Supplementary Note: Stepwise edits to a 65-residue minibinder against a bacterial 6-phospho-beta-glucosidase

The surface covered by the binder was mostly greasy, built from helices, strands and loops, with basic side chains set among phenylalanine, isoleucine, leucine and methionine. It belonged to the target, 6-phospho-beta-glucosidase from Bacillota; the sequence shown may be one domain of the protein. Structures and outcomes alike were computed: each step reports a predicted change in binding, and none was measured.

Target sequence: MTFNEINNQASLNEWGLFTNSGILVKDNENAEQVMYQAAHYELVASAQAVQIGHAINPDFEIGCMVAMGPTYPATPDPRDILKAQKVMQANYWFSDVQVLGSYPEWLTKYQENQNFKLDITNEDLYTLDSGVVDYVGISYYASNVVKSSENEPLSNLTPGHNEEVTNSALEKTDWGWQIDPLGLRYSLNWLTDRYHLPIFIVENGMGAFDQVEKDGKIHDPYRIEYLKKHIEQMKLAVSEDGVDLMGYTPWGLIDLVSAGTGQMEKRYGVIYVDKNDKGEGTLERSRKDSFDWFKKVIATNGDDLTE
Starting binder sequence: SRRFDLDFEEAIDLALELIDELADGDDGFDDDDDDAFVEVRATLFRNYDDDDDDFYPEITVSIFR

The two are predicted to dock like this:
């Protein structure tokens, strides 16, 4: 129904424009204004789809989809803290609208200060308020860190416009993604405190280089540890923090070509496929160590996470 | 798409068989089936029926054409 990870739509980079809307910005148009107008039409369409779904069956639970990546301040400097808050606002205003039924005040003020001429009617605003979602679907893979530069204005940023800073407290995947299971628990609390809705983790996983070893097997303890630690933290969010978690679905159980990098070698699955980035291989499939581990996790309803 | 209630191992085995059949063209859609793919999802759902904060699994195999 809707665009996947709708918060990419308000990005000024070409990736957001091409992947989510297909809109090309002409030289004589304000690119940011065009992006916000396109996002508005998509949010109205989302609200209309929710209204239609509930008219078909009022028991349907209809959710939004959010690419969740919490942003931490690099230091306790209040400038870093405020910058991190502004980044979170800019990254999650799409779900603010889908859940709360209205635009956040900072965005309305920002657009006013830019003198944007947006086609937003009172009927549109009524539709947004009437078509709120029932739950928050998230993908979660990693966390981020930001640092303010000297004398920068501390204003809201367009989504996807962040300088990445290394978090020395965390390990990273081979693709530089910060491994942060506690960040999942943090994110679940942050969303619960903000939206007071059930949450569904619809994607989680670790892309890694897997090798067929001398014994003919693929030993992937790094994937087992990643998944184990995230499941532990989501269970704590439920049992200790009162998060209403609907469910958890790991990403890419059979190895596939990475959507983000176009690489076969960035493997998420518990089933190995013999194929490399050049398309070479037998296409034979084999079980990784993580297959036997995850089979046990499923058979025990998530209760036994031991190796 | 078509879904089954199978255990995890059975669902994976079914998915692998379906991938092989699509690759061989035995489903009667040679060359024209290049966009078809098979997906397996294993979800731990929250069990709302008791107070114990526990989960239960559901496993689906889907074919997209």
């Amino acid at each position: 129904m809707t665009f996947n990870e709708i918060n990419n739509q308000a990005s000024l980079n070409e990736w957001g424009l091409f992947t989510n809307s297909g809109i090309l910005v002409k030289d004589n148009e304000n690119a940011e204004q065009v992006m916000y107008q396109a996002a508005h039409y998509e949010l109205v369409a989302s609200a209309q789809a929710v209204q239609i779904g509930h008219a078909i069956n009022p028991d349907f639970e209809i959710g939004c989809m959010v690419a969740m990546g919490p942003t931490y301040p690099a230091t306790p400097d209040p400038r870093d803290i405020l910058k991190a808050q502004k980044v979170m606002q800019a990254n999650y205003w799409f779900s603010d609208v889908q859940v709360l039924g209205s635009y956040p005040e900072w965005l309305t003020k920002y657009q006013e200060n830019q003198n944007f001429k947006l086609d937003i009617t009172n009927e549109d605003l009524y539709t947004l308020d009437s078509g709120v979602v029932d739950y928050v679907g998230i993908s979660y893979y990693a966390s981020n860190v930001v640092k303010s530069s000297e004398n920068e204005p501390l204003s809201n940023l367009t989504p996807g416009h962040n300088e990445e800073v290394t978090n020395s407290a965390l390990e990273k995947t081979d693709w530089g993604w910060q491994i942060d299971p506690l960040g999942l628990r943090y994110s679940l609390n942050w969303l619960t405190d903000r939206y007071h809705l059930p949450i569904f983790i619809v994607e989680n996983g670790m892309g890694a280089f897997d090798q067929v070893e001398k014994d003919g097997k693929i030993h992937d303890p790094y994937r087992i540890e990643y998944l184990k630690k995230h499941i532990e933290q989501m269970k704590l969010a439920v049992s200790e923090d009162g998060v209403d978690l609907m469910g958890y679905t790991p990403w890419g159980l059979i190895d596939l070509v990475s959507a983000g990098t176009g690489q076969m070698e960035k493997r998420y699955g518990v089933i190995y496929v013999d194929k490399n980035d050049k398309g070479e291989g037998t296409l034979e499939r084999s079980r990784k160590d993580s297959f036997d581990w995850f089979k046990k996790v499923i058979a025990t309803n998530g209760d036994d996470l031991t190796e | 798409s078509r879904r089954f209630d199978l255990d995890f191992e059975e669902a994976i085995d079914l998915a692998l068989e379906l991938i092989d059949e699509l690759a061989d063209g035995d489903d009667g859609f040679d060359d024209d089936d290049d966009d078809a793919f098979v997906e397996v999802r294993a979800t731990l759902f929250r069990n709302y029926d008791d107070d114990d904060d526990d989960f239960y699994p559901e496993i689906t195999v889907s074919i997209f054409r």

The starting binder met this surface with one helix and two strands. On helix 1, F8 packed against the target's L253, V270, F291, F294, K295 and I298, and I12 against its I254, I271 and F291. Three binder acids faced target bases: E9 paired with R287 and K295, D13 with R287, and D20 with R285. On strand 2, L44 and R46 paired backbone to backbone with the target's Y248 and M246. Nearby, Y48 hydrogen-bonded to the target's D244, F55 packed on M234 and L245, and P57 on I298 and N301. Each step below edited the template, meaning the best design so far.

Step 1. Consider I12Y, F55K and P57M, which together were predicted to worsen binding greatly; the template stayed as it was. In the template, I12 lay on the target's I254, I271 and F291, F55 on M234 and L245, and P57 on I298 and N301. The variant's modelled pose was too uncertain to show what replaced these contacts. K55 offered a charge to the greasy M234 and L245, which may have contributed, but the three edits cannot be separated.

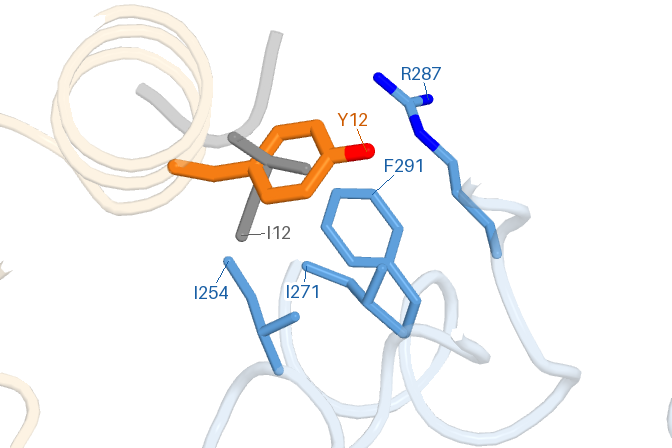
Close-up of I12Y near the target's I254, I271, R287 and F291, with the old side chain in gray, the new one in orange and the target's residues in blue. These views use one predicted model apiece and draw its polar contacts as dashes; the text follows the consensus of the predictions, so the two can differ.

Step 2. The A42V, L44H and P57Q variant probably bound far less strongly, by prediction, and the template was kept. A42 had packed on the target's F294 and I298, L44 on N301 and G302 while pairing with the backbone of Y248, and P57 on I298 and N301. No trustworthy pose emerged for the new side chains. Q57 was more polar than proline, and so perhaps a poorer partner for I298.

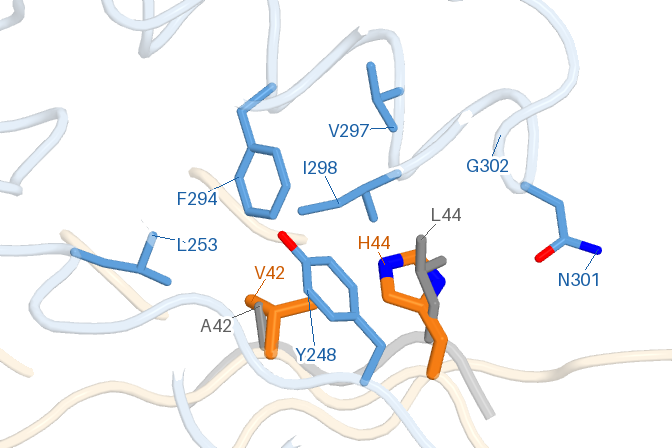
Close-up of L44H and A42V beside the target's Y248, L253, F294, V297, I298, N301 and G302.

Step 3. Entry for the F8M, A42L, L44I and D53I variant of this binder. Verdict: a severely impaired binder, as predicted, and not carried forward. M8 kept the target's F291, F294, K295 and I298 but lost L253 and V270. L42 exchanged I298 for L253. I44 kept its backbone pairing but packed on I298 instead of N301 and G302, while I53 gave up V238 for a glancing touch on N301. Elsewhere, I12 lost I254 and F55 lost M234. The missing aromatic ring at position 8, opposite F291 and F294, may have been part of the cost.

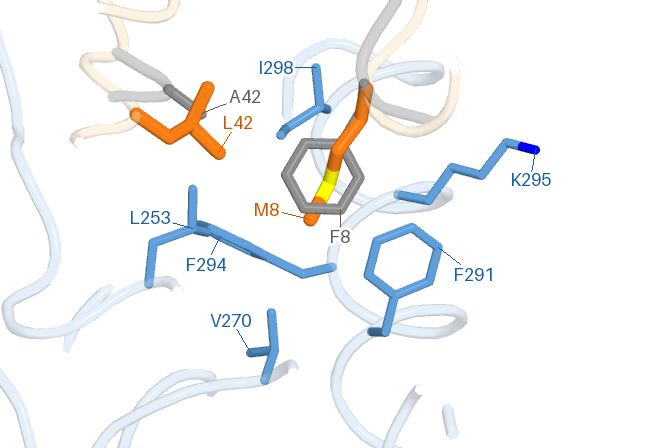
Close-up of F8M and A42L with the target's L253, V270, F291, F294, K295 and I298.

Step 4. The D20E, R41M and L44F variant was predicted to leave this binder less able to bind the target, so the template stood. E20 kept the acid's charge but lost the salt bridge to the target's R285. M41 lost the side-chain hydrogen bond to the backbone of V202 and only grazed T249 and L253. F44 held its backbone pairing with Y248 and gained F294, V297 and I298, though it left N301 and G302. The lost salt bridge may have outweighed the added greasy contact.

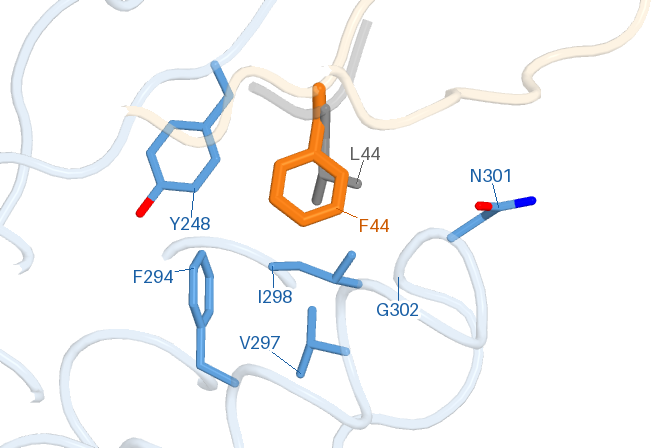
Close-up of L44F against the target's Y248, F294, V297, I298, N301 and G302.

Step 5. For the F8R, L16D, T43S and P57I variant, predicted affinity for the target decreased sharply, and the template was retained. F8 had covered the broad greasy patch around the target's F291 and F294, L16 had packed on R285, T43 had packed on F200 and hydrogen-bonded to T249, and P57 had sat on I298 and N301. The model placed none of the replacements reliably. R8 brought a positive charge to a site that included the target's K295, a likely source of repulsion.

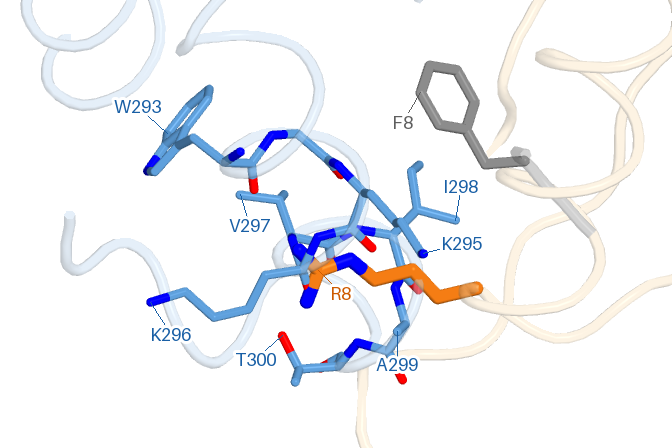
Close-up of F8R, with the variant laid onto the earlier design's pose, near the target's W293, F294, K295, K296, V297, I298, A299 and T300.

Step 6. Consider E9Q, F45E, R46M and F55I, which as a set were predicted to worsen binding greatly; none entered the template. E9 had bridged the target's R287 and K295, F45 had packed on F200, R46 had paired with the backbone of M246 and packed on its side chain, and F55 had packed on M234 and L245. The fate of those contacts could not be read from so doubtful a model. Q9 had no charge to offer the two bases, a plausible part of the loss.

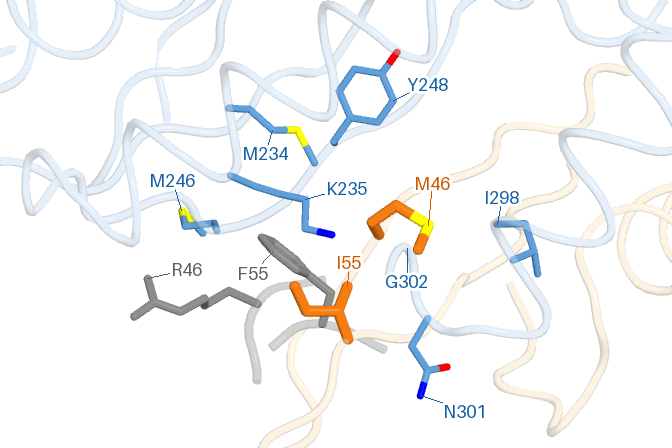
Close-up of R46M and F55I, with the variant laid onto the earlier design's pose, by the target's M234, K235, M246, Y248, I298, N301 and G302.

Step 7. The F8L, R46L and F55W variant probably bound much less strongly, according to the prediction, and the template did not change. The edits fell on F8 at the F291 and F294 patch, on R46 beside the target's M246, and on F55 beside M234 and L245. The new contacts were left unresolved. L8 was greasy but not aromatic, which may have suited the two target phenylalanines less well.

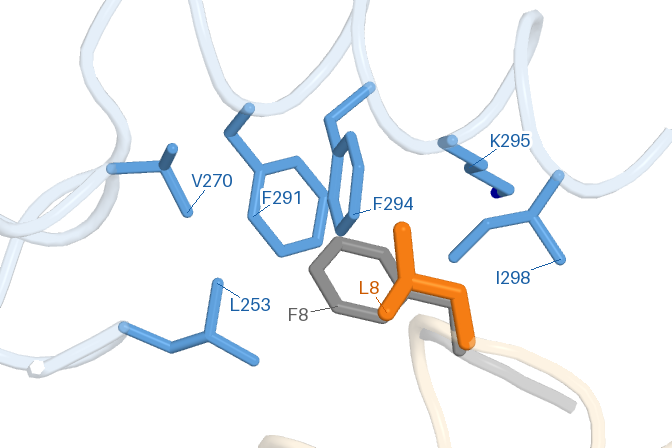
Close-up of F8L with the target's L253, V270, F291, F294, K295 and I298.

Step 8. Entry for the F8M, R41M, Y48I and P57V variant of this binder. Verdict: by prediction, a severely impaired binder, and the template was left alone. Before the edits, F8 covered its greasy patch, R41 hydrogen-bonded to the backbone of the target's V202 and packed on T249, Y48 hydrogen-bonded to D244, and P57 packed on I298 and N301. The variant had no dependable pose to compare. I48 could not make a side-chain hydrogen bond to D244, which may explain some of the drop.

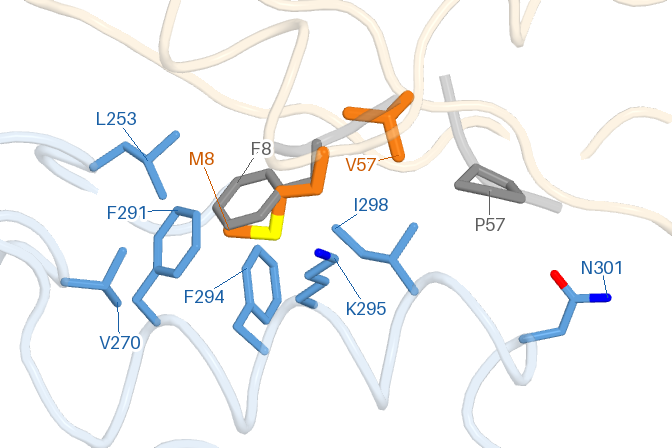
Close-up of F8M and P57V with the target's L253, V270, F291, F294, K295, I298 and N301.

Step 9. The R46L, F55S and Y56T variant was predicted to leave this binder less able to bind the target, and it was set aside. L46 lost both its packing on the target's M246 and its backbone pairing there, and moved to M234. S55 lost M234 and L245, gaining only a backbone hydrogen bond to N301. T56 lost a slight touch on N301. Elsewhere, F45 left F200 and Y48 lost its hydrogen bond to D244. Serine, small and polar, was probably a poor substitute for phenylalanine beside M234 and L245.

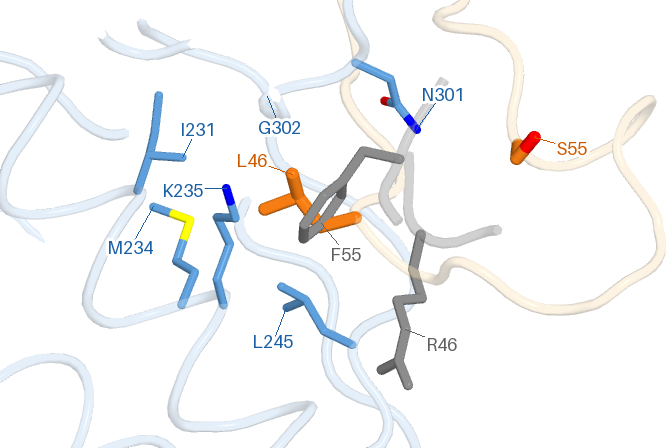
Close-up of R46L and F55S, with the old binder laid onto the new pose, near the target's I231, M234, K235, L245, N301 and G302.

Step 10. For the E9Q, L16A, A42K and Y48F variant, predicted affinity for the target decreased sharply, so the template carried on unchanged. The sites had supplied E9's salt bridges to the target's R287 and K295, L16's packing on R285, A42's packing on F294 and I298, and Y48's hydrogen bond to D244. The modelled replacements were too unsure to interpret. K42 placed a charge where F294 and I298 had met a small greasy side chain, perhaps one of several costs.

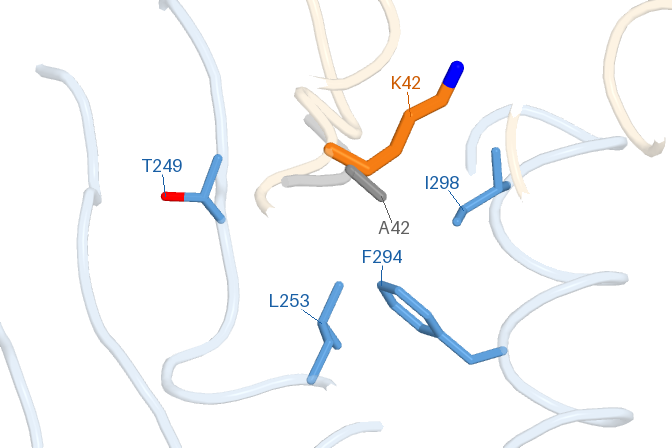
Close-up of A42K beside the target's T249, L253, F294 and I298.

Step 11. Consider I19M, D50S and P57G, which together were predicted to improve binding; all three entered the template. M19 packed on the target's I254, where I19 had only brushed I254 and R285. G57 lost proline's packing on I298 and N301 but made a backbone hydrogen bond to N301. Position 50 touched nothing before or after. Elsewhere, V40 gained L253 and I254 and L44 gained I231, while I12 lost I254 and R41 lost its bond to V202. Methionine's longer side chain may have helped at I254, though the edits' shares remain unknown.

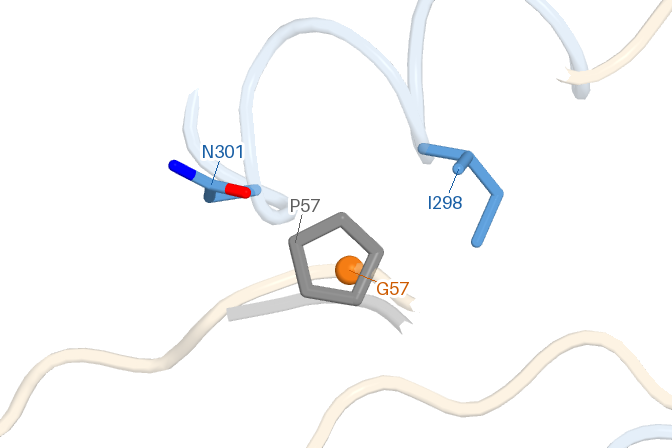
Close-up of P57G with the target's I298 and N301.

Step 12. The D5V, I12M, R41T and I59T variant probably bound more strongly, by prediction, and became the new template. M12 gained the target's L253 and I254 and kept F291, giving up I271. T41 still packed on T249, while T59 merely skimmed I298, where I59 had packed. V5, like D5, made no steady contact, so contacts do not explain any effect there. The longer, flexible M12 may have contributed, but it was not tested alone.

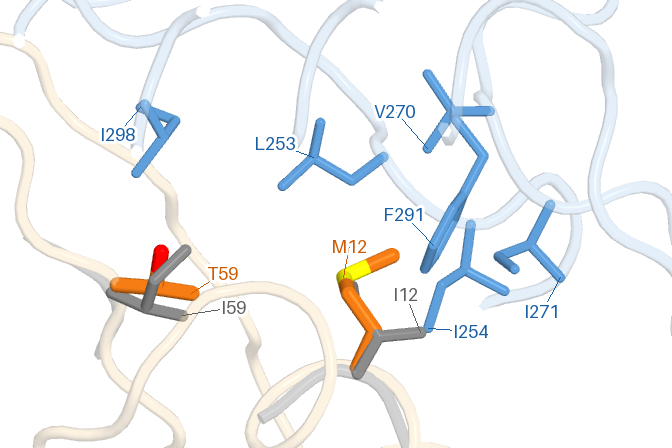
Close-up of I12M and I59T near the target's L253, I254, V270, I271, F291 and I298.

Step 13. Entry for the F8L, D13N, R46P and E58M variant of this binder. Verdict: a severely impaired binder in the prediction, with no change to the template. L8 kept F8's four target partners, F291, F294, K295 and I298, and M58 still only touched I298 in passing. N13 lost its salt bridge to R287. P46 lost V238, M246 and the backbone pairing, packing on L245 and G247 instead. The whole pose shifted, and L16 lost I254 and I271. Neutral N13 could not answer the charge of R287, one probable cost among several.

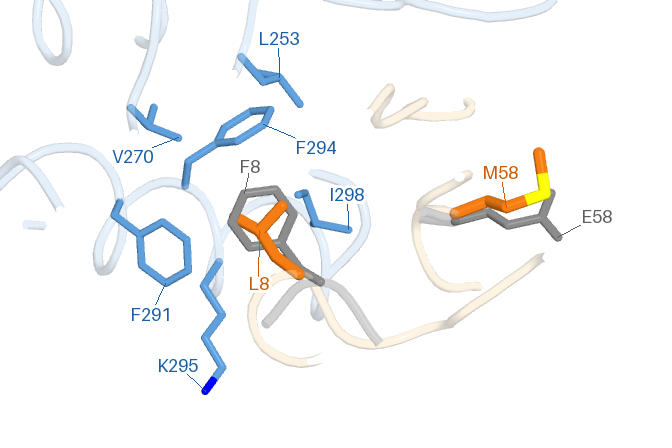
Close-up of F8L and E58M with the target's L253, V270, F291, F294, K295 and I298.

Step 14. The L16V, D53V, F55Y and Y56V variant was predicted to leave this binder far less able to bind the target, and the template held. V16 lost I254 but kept the target's I271 and R285. V53 lost V238 and S239. Y55 lost M234, K235 and L245, just reaching N301, and V56 touched N301 as lightly as Y56 had. Tyrosine's added hydroxyl may have suited the greasy M234 and L245 poorly.

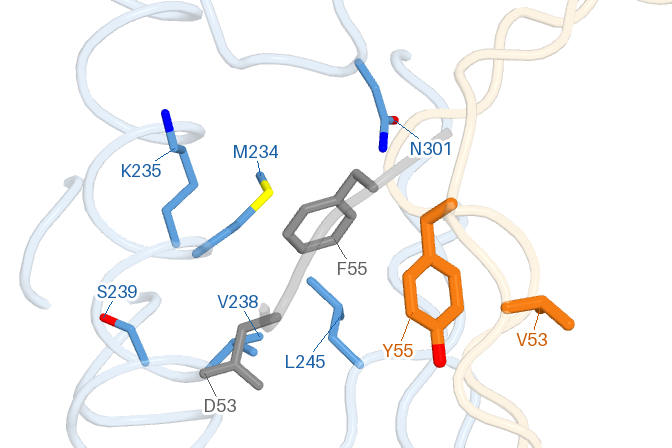
Close-up of F55Y and D53V by the target's M234, K235, V238, S239, L245 and N301.

Step 15. For the L16V, M19L, L44Y and Y48F variant, predicted affinity for the target decreased sharply, and nothing was carried forward. In the template, L16 packed on the target's I254, I271 and R285, M19 on I254, and L44 on I231, M234, Y248, I298, N301 and G302, while Y48 hydrogen-bonded to D244. The new arrangement could not be modelled with confidence. F48 lacked the hydroxyl needed for a side-chain hydrogen bond to D244, a possible contributor.

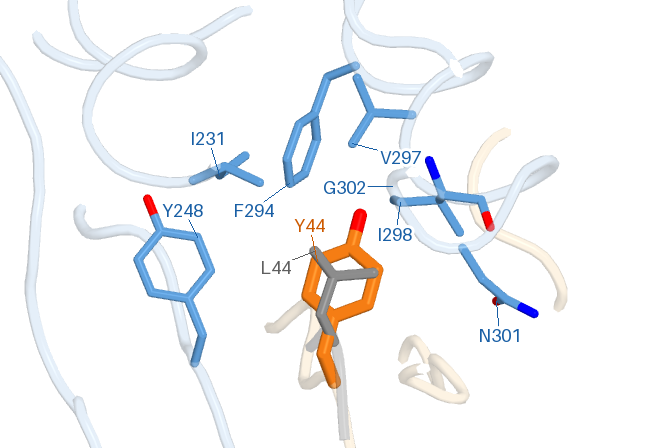
Close-up of L44Y against the target's I231, Y248, F294, V297, I298, N301 and G302.

Step 16. Consider V5D, M12I, Y48R and G57P, which as a group were predicted to worsen binding; the template was kept. I12 lost the target's L253 and I254 and regained I271. P57 packed on I298 and N301 but lost the backbone hydrogen bond to N301. R48 replaced a hydrogen bond to D244 with a salt bridge and added P198, while D5 touched nothing. Elsewhere, L44 lost I231 and M234. Arginine's charge suited D244, so the contacts at position 48 did not explain the decline.

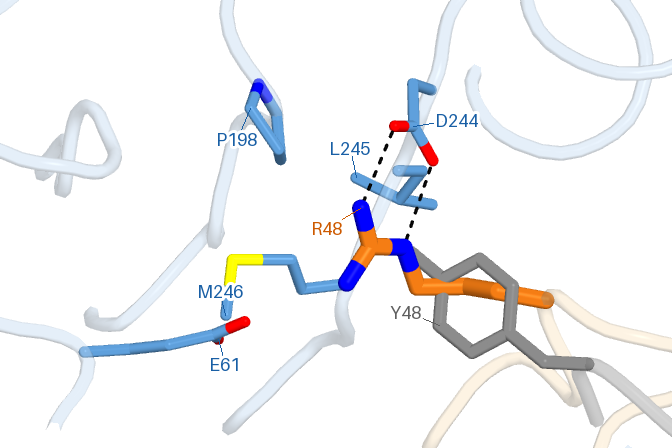
Close-up of Y48R with the target's E61, P198, D244, L245 and M246.

The best design overall was therefore the template from step 12, predicted to bind far better than the start. It carried D5V, I12M, I19M, R41T, D50S, P57G and I59T.

Final binder sequence: SRRFVLDFEEAMDLALELMDELADGDDGFDDDDDDAFVEVTATLFRNYDSDDDDFYGETTVSIFR

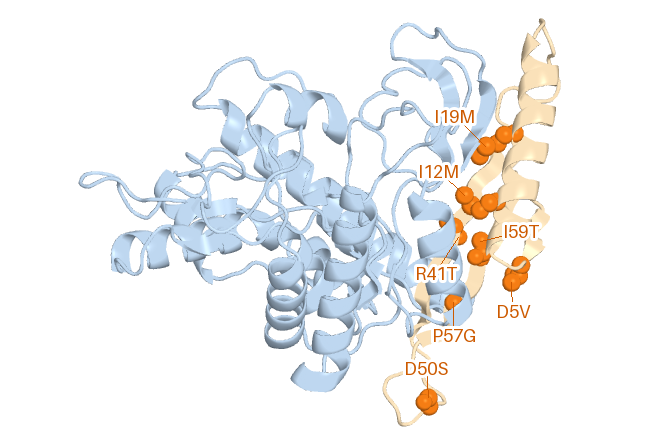
The whole final complex, with the target in pale blue, the binder in pale orange and the side chains that differ from the start as orange spheres.

What this target wants from a binder, as far as the predictions go, is a greasy helix face flanked by acids, beside a strand that pairs with the target's backbone. At position 8 they favored phenylalanine against F291, F294, K295 and I298; every set replacing it with methionine, leucine or arginine fared far worse. They favored methionine at 12 and 19, near I254, and leucine at 16, where aspartate, alanine and valine all appeared in much poorer sets. Acids belonged at 9, 13 and 20, facing R287, K295 and R285; the sets with E9Q, D13N or D20E all lost ground.

On the strands, the predictions favored small alanine at 42, leucine at 44, tyrosine at 48 near D244, and phenylalanine at 55 against M234 and L245. Glycine at 57 came with a backbone hydrogen bond to N301 and accompanied a gain, whereas the sets with larger residues there fell short. The things to avoid are charge on the greasy patches, neutral replacements for the acids, and polar substitutes for F55. Because edits always came in groups, these are preferences to test one at a time, not proven rules.